User: The target is a VOC family protein from Chloroflexota.

Target sequence: MHTGMLWFDNDPRTTLNVKIQKAMDYYSKKFGRTPDICLVHPSMLDNGKRQVELGNLTIRPYRPVMPGHFWIGVEDQN

Starting minibinder: MIKETLTEIEGGPPSKLSLEELKKKAEEEFEKIKKEFPKLEKAEFIPKSKNTYIIRAIYKKGKTIEIINIIFRENTDFEHVIKILKWILSQ

Predicted starting complex, target first:
Amino acid sequence: MHTGMLWFDNDPRTTLNVKIQKAMDYYSKKFGRTPDICLVHPSMLDNGKRQVELGNLTIRPYRPVMPGHFWIGVEDQN
Amino acid sequence: MIKETLTEIEGGPPSKLSLEELKKKAEEEFEKIKKEFPKLEKAEFIPKSKNTYIIRAIYKKGKTIEIINIIFRENTDFEHVIKILKWILSQ
């Protein structure tokens, strides 16, 4: 089972990294765990990038995540 | 193969709908969505608590049965939740 938080932030005044950092902070406070993965729509990433790093967080494209939204969670939930 | 996802929505504009209004609107939207997206096998609205609601959707994706649990708060814009569900089904 995959469990995560879907975060909405379409503020045009902040960068993608700022938005993701804000969502990471909220996730950590709410779930008591550090997230390691963020899924975003491909249109939110620079051309040709398949994976981006932000500290220990991996940012990957995933089309089922609607533009302007961020799925934050942990990749391995055995 | 069965794949299940549990997603909690955070952020977005607040809702003004009561639980009764929300249940009625959910039933109306689910009927429309089933017609628009035939792969949707079942959709249900589950009031888990006074403040927390779940939309549970089950649909086929190739050989996989996808189960999506969308958790949202009473103050979450229901139209936004429906847009998220439709987006997933359109992919």

Reply: All structures and binding outcomes here are computational estimates, and none has been measured.

User: The first design mutates binder G to N at position 11, in a loop, and F to L at position 78, in helix 2. Neither old residue steadily touches the target. Does this give better affinity than the start?

Reply: Yes, better predicted affinity, so this becomes the running best. N11 packs on target W7 and hydrogen bonds to target F8's backbone, and binder P13 now rests on F8. L78 makes no steady contact. The asparagine plausibly anchors the loop, though neither mutation is tested alone.

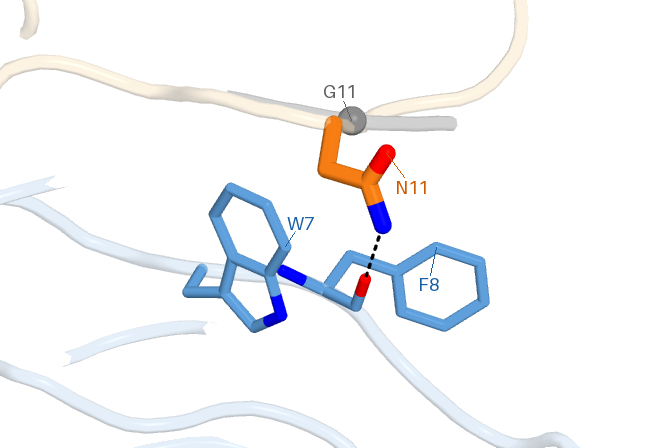
G to N at position 11 beside target W7 and F8, with the old side chain gray, the new orange and target residues blue. Dashes in these pictures mark polar contacts in a single prediction; only those that persist from model to model count as bonds in the text.

User: In binder strand 1, L6 packs on target T3 and pairs with the backbone of H2 and G4. E8 pairs with target G4 and L6 and forms a salt bridge with K30. With L to I at position 6 and E to D at position 8, would binding suffer?

Reply: Yes, predicted binding would suffer. I6 adds contact with target M1, but the shorter D8 loses the salt bridge. Binder E10, P13 and H80 also lose contacts with target F8, suggesting a disturbance further along the strand.

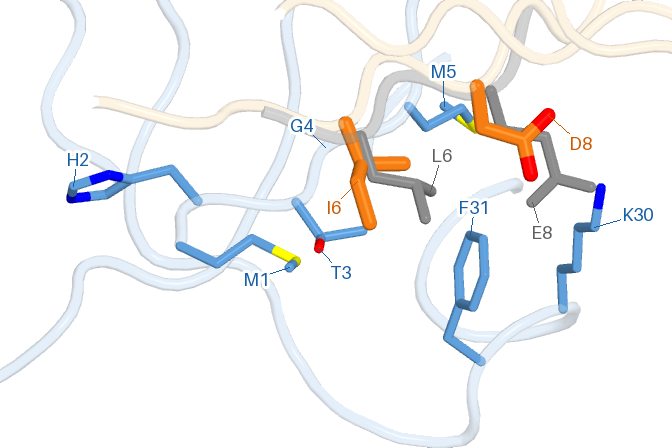
L to I at position 6 and E to D at position 8, with target M1 through M5, K30 and F31.

User: Binder R73, in strand 4, sits near the like charge of target K30. Explain how R to K at position 73 changes binding.

Reply: It boosts predicted binding and is carried forward. Binder K83 gains contact with target M66, while binder E10 stops packing on K30. K73 is still positive and still near K30, so the contacts offer no clear explanation.

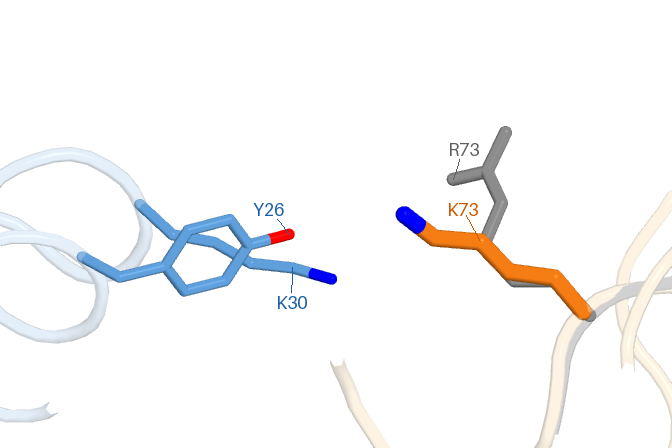
R to K at position 73, with target Y26 and K30.

User: Next are E to R at position 8, the salt bridge to target K30, and I to K at position 84, which packs on target L6 and H69 from helix 2. Would you keep or drop this design?

Reply: Drop it; predicted binding suffers badly. R8 trades the salt bridge for packing on target F31, K84 adds a hydrogen bond to H69, and several contacts with target F8 vanish. Positive charge near K30, or against the hydrophobic target L6, could be responsible.

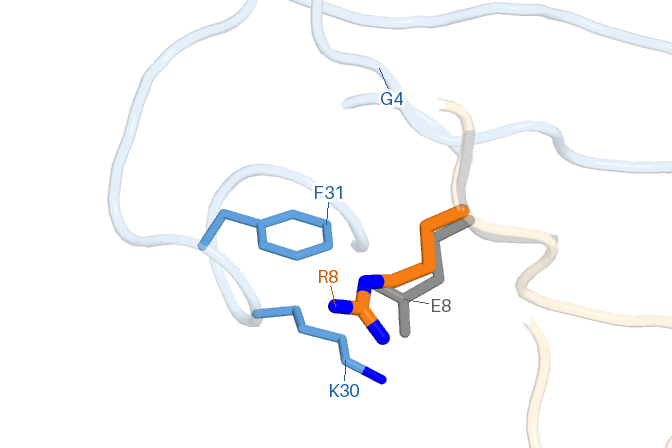
E to R at position 8, with target G4, K30 and F31.

User: Binder E4 packs on target M1 and pairs with H2's backbone, and binder L6 packs on target T3. Is E to D at position 4, with L to I at position 6, deleterious?

Reply: Yes, it is predicted to be deleterious. Backbone pairing survives and I6 reaches target M1, but D4 no longer does, perhaps being too short. Binder T7 also loses its hydrogen bond to target W71.

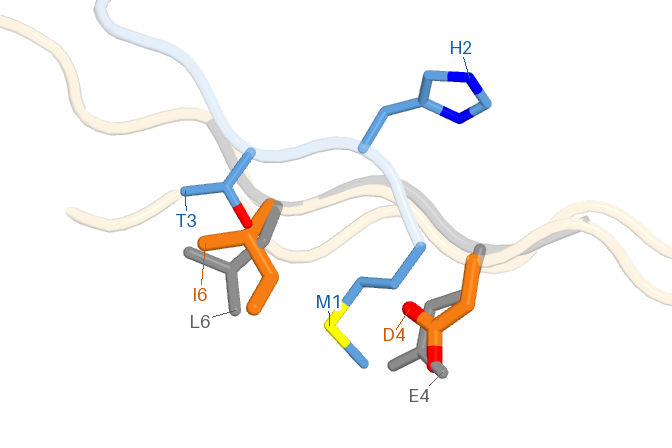
L to I at position 6 and E to D at position 4, with target M1, H2 and T3.

User: Do E to H at position 4, against target M1, and I to V at position 88, which grazes target P64, make a weaker binder?

Reply: Yes, a much weaker one in the predictions. H4 and V88 keep their predecessors' contacts, and binder H80 even gains packing on target H69, so the contacts leave this drop unexplained.

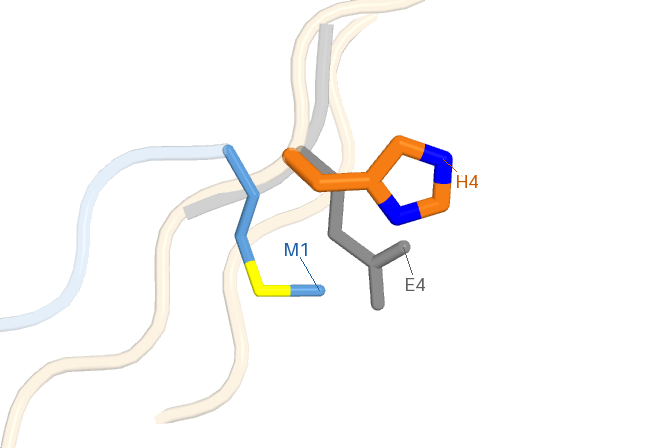
E to H at position 4, with target M1.

User: Binder P14, in a loop, and L19, in helix 1, have no steady target contact. Do P to K at position 14 and L to Y at position 19 give better affinity than the running best?

Reply: Yes, better predicted affinity, and both are carried forward. Neither new residue steadily touches the target. Binder H80 gains packing on target H69 while K83 loses it on M66. Any benefit is probably indirect, through the binder's own shape.

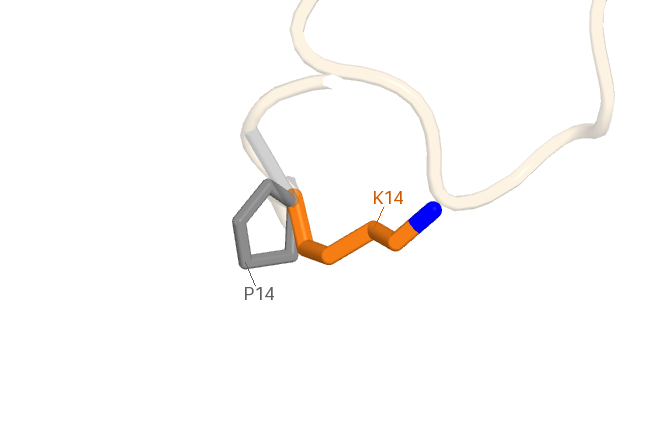
P to K at position 14, with no target residue close enough to draw.

User: If E to L at position 8 replaced the salt bridge partner of target K30, would binding suffer?

Reply: No, predicted binding would hold steady, and the running best stays. L8 keeps the backbone pairing and packs on target K30 and F31. Hydrophobic contact with the lysine's carbon chain and the aromatic ring may compensate for the lost salt bridge.

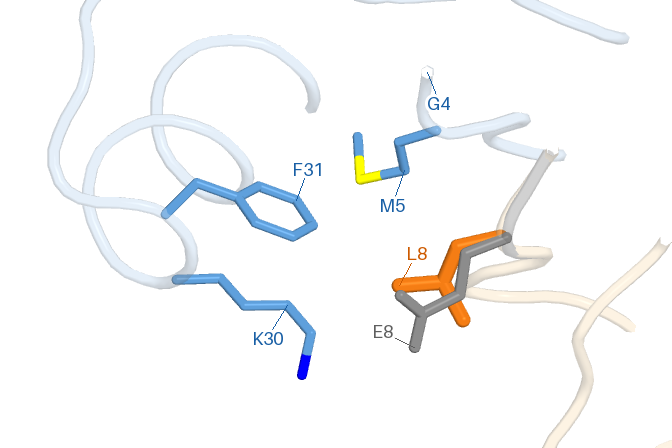
E to L at position 8, with target G4, M5, K30 and F31.

User: Binder N11 contacts target W7 and F8's backbone, while K83, in helix 2, only brushes target M66. Explain how N to T at position 11 and K to M at position 83 change binding.

Reply: They sharply erode predicted binding. T11 keeps both contacts and M83 packs on M66, but binder E10 loses its backbone hydrogen bond to target F8. Threonine, branched close to the backbone, may distort the end of the strand, though either mutation could contribute.

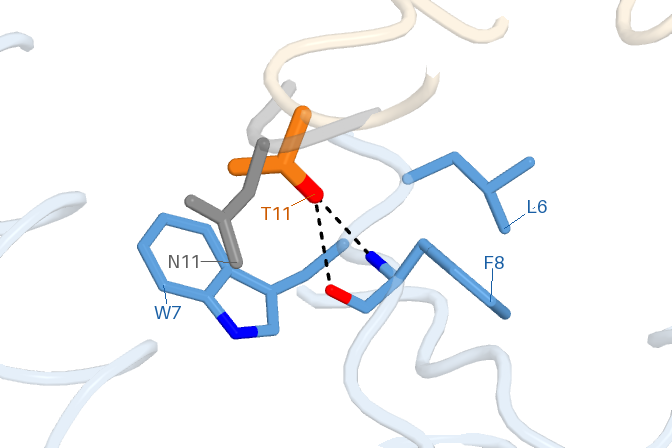
N to T at position 11, with target L6, W7 and F8.

User: Would you keep or drop L to I at position 6 alone, where the leucine packs on target T3?

Reply: Either way; predicted binding hardly shifts, so the running best retains leucine. I6 preserves the pairing and adds contact with target M1. This suggests that the aspartates at binder positions 8 and 4 drove the earlier losses involving I6.

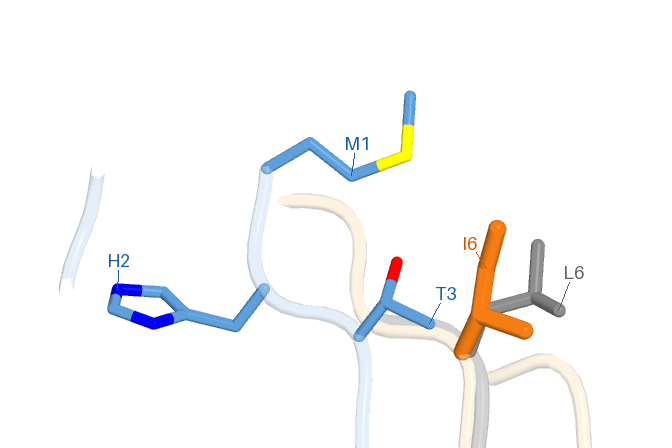
L to I at position 6, with target M1, H2 and T3.

User: Binder E8 bridges to target K30, and N11 holds target W7 and F8. Is E to D at position 8, with N to T at position 11, deleterious?

Reply: Yes, strongly deleterious in the predictions. T11 keeps its contacts, but the salt bridge disappears, and binder E10 loses its packing on target W7 and backbone bond to F8. Both mutations have accompanied that bond's loss before, so both are suspect.

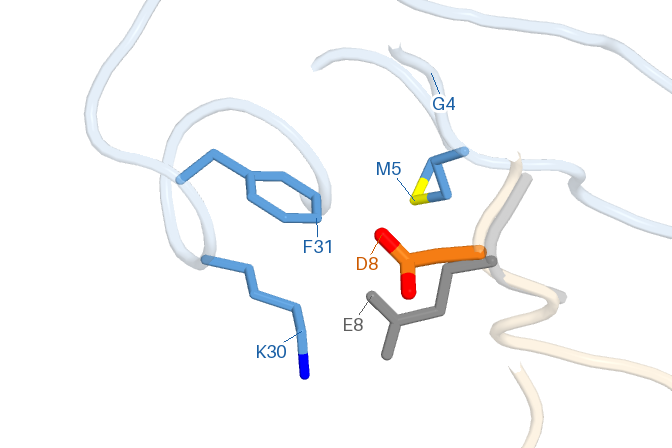
E to D at position 8, with target G4, M5, K30 and F31.

User: Binder E10 packs on target M5, W7 and Y26, pairs with L6 and F8, hydrogen bonds to Y26 and bridges to K30. Does E to Q at position 10 weaken binding when joined by N to E at position 11, the contact with target W7 and F8?

Reply: Yes, it is predicted to bind far more weakly. Neutral Q10 keeps the packing and pairing but loses the Y26 hydrogen bond and salt bridge. E11 touches W7 without bonding to F8. Either loss of polar contacts could matter.

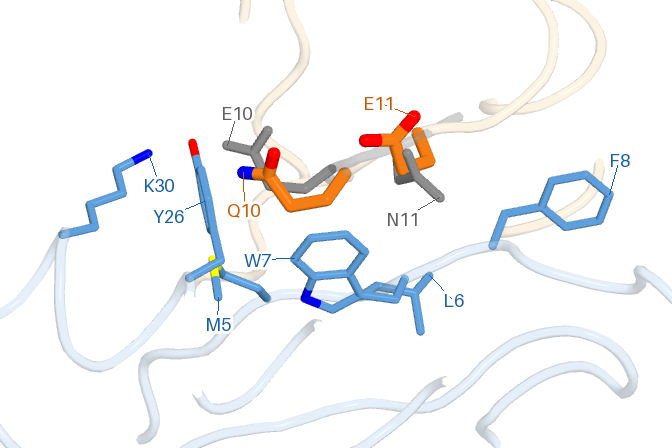
E to Q at position 10 and N to E at position 11, with target M5 through F8, Y26 and K30.

User: Does N to Y at position 11 alone, against target W7 and F8, give better affinity than the running best?

Reply: No, far poorer predicted affinity. Y11 packs on both aromatic residues, but the hydrogen bonds from binder positions 10 and 11 to target F8 are gone. Extra ring packing apparently cannot replace them.

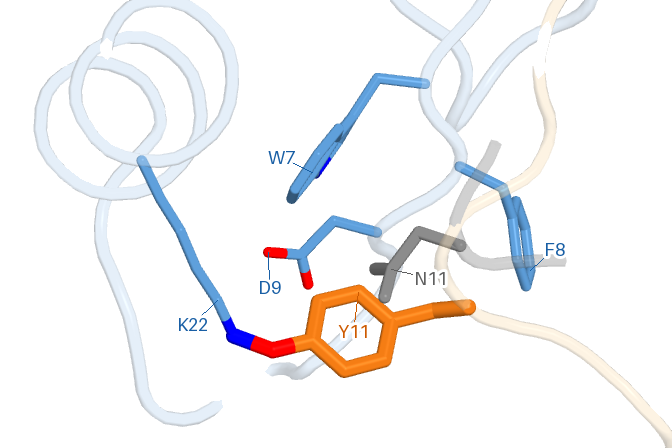
N to Y at position 11, with target W7, F8, D9 and K22.

User: Binder N11 bonds to target F8, which binder G12 only skims. With N to E at position 11 and G to K at position 12, would binding suffer?

Reply: Yes, predicted binding would suffer greatly. Neither new residue holds a steady contact, and binder E10 and P13 lose theirs with F8. The loop may depend on backbone angles that asparagine and glycine adopt readily.

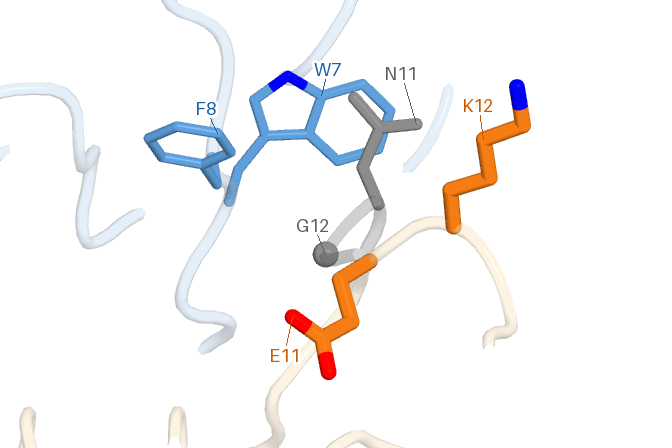
N to E at position 11 and G to K at position 12, with target W7 and F8.

User: In helix 2, binder H80 packs on target F8 and H69 and hydrogen bonds to H69. Binder W87 packs on target H41, P64, M66 and P67 and bonds to R63's backbone. Explain how H to M at position 80 and W to F at position 87 change binding.

Reply: They severely erode predicted binding, leaving no reliable model of the complex from which to read contacts. Both remove a ring nitrogen used for hydrogen bonding, which may unseat the helix, but their effects cannot be separated.

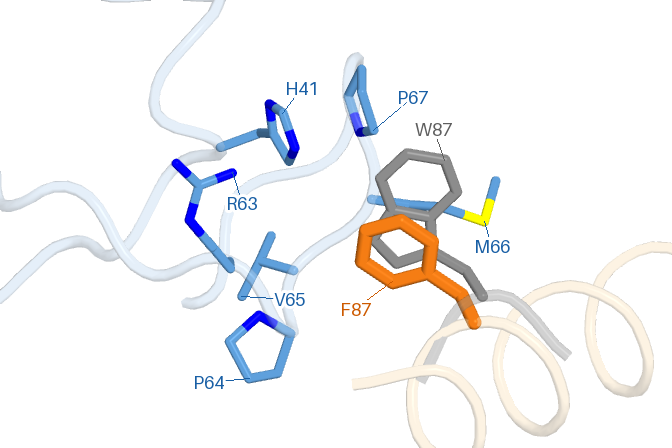
W to F at position 87, with target H41 and R63 through P67.

User: Binder A43, in strand 2, and I71, in strand 4, lack steady target contacts. Would you keep or drop A to L at position 43 with I to G at position 71?

Reply: Either way; predicted binding is about equal, so the running best stays. Both remain clear of the target, which probably explains the tolerance, although binder H80 loses packing on target H69.

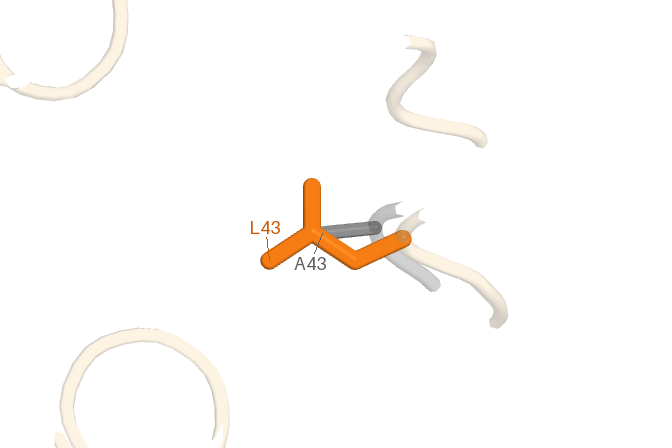
A to L at position 43, with no target residue close enough to draw.

User: Binder E10 bonds to target Y26 and K30, and K83 lightly touches target M66. Is E to V at position 10, with K to Y at position 83, deleterious?

Reply: Yes, the predictions make it deleterious. Y83 packs on M66 and V10 retains the packing and backbone pairing. Like glutamine, though, valine loses the polar links to Y26 and K30, hinting that the carboxylate matters.

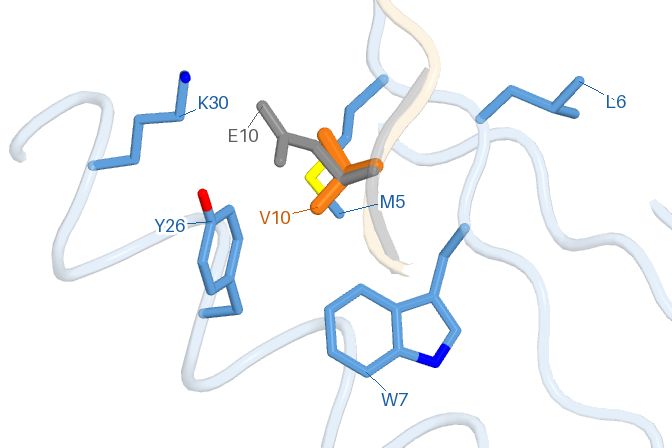
E to V at position 10, with target M5, L6, W7, Y26 and K30.

User: Binder L6 packs on target T3, and binder I9 just grazes target L6. Do L to N at position 6 and I to W at position 9 make a weaker binder?

Reply: Yes, far weaker as modelled. N6 keeps the old contacts, and W9 packs on target L6, F8 and H69. However, binder E10 and P13 lose contacts with F8, and H80 loses packing on H69. The bulky tryptophan may crowd them, or asparagine may destabilize the strand.

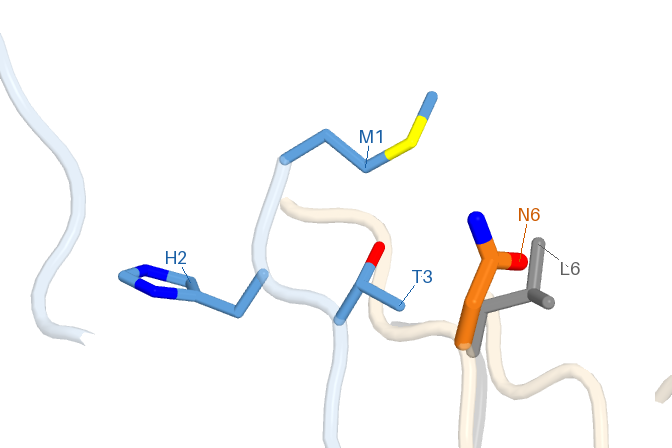
L to N at position 6, with target M1, H2 and T3.

User: Does N to E at position 11 alone, where asparagine holds target W7 and F8, give better affinity than the running best?

Reply: No, far poorer predicted affinity. E11 packs on W7 and bonds to F8 through its own backbone, while binder E10 loses its W7 packing and F8 bond. This mutation suffices for a large loss, suggesting that asparagine's particular geometry suits this loop.

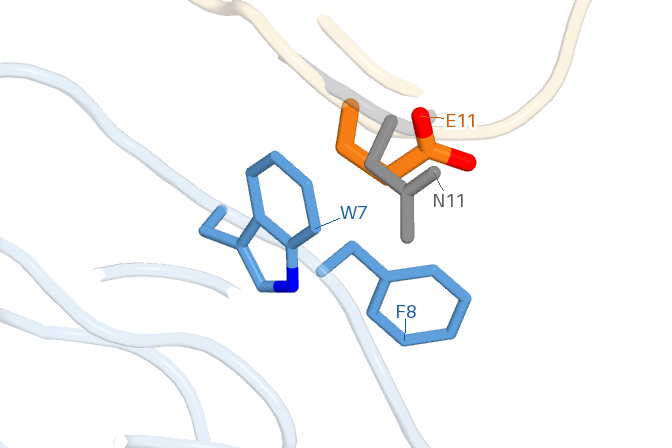
N to E at position 11, with target W7 and F8.

User: Which design is best overall?

Reply: The one combining G to N at position 11, P to K at position 14, L to Y at position 19, R to K at position 73 and F to L at position 78. It has a confidently modelled interface and far better predicted binding than the start.

Final sequence: MIKETLTEIENGPKSKLSYEELKKKAEEEFEKIKKEFPKLEKAEFIPKSKNTYIIRAIYKKGKTIEIINIIFKENTDLEHVIKILKWILSQ

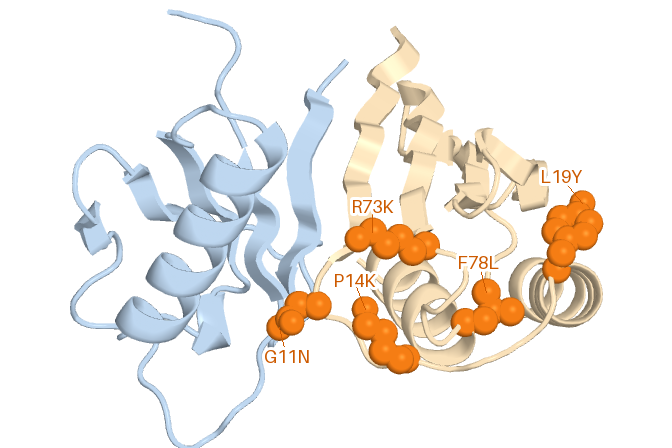
The final complex, with the target pale blue, the binder pale orange and side chains that differ from the start as orange spheres.

User: What does this target want from a binder?

Reply: The predictions favor a strand whose positions 4, 6, 8 and 10 pair with the target's backbone from H2 to F8. Glutamate suits position 4, against target M1, and leucine or isoleucine suits position 6. Position 8 accepts glutamate or leucine beside target K30. Position 10 favors glutamate, which reaches target Y26 and K30, and position 11 favors asparagine against target W7 and F8.

On helix 2, the favored design keeps H80 bonded to target H69, hydrophobic I84 on target L6, and W87 against target H41 and the R63 to P67 loop, although these are only ever mutated in pairs.

The predictions most clearly disfavor tyrosine or glutamate at binder position 11. Paired mutations also caution against threonine there, aspartate at 4 or 8, arginine at 8 and tryptophan at 9. Added packing does not rescue designs that lose backbone hydrogen bonds to target F8.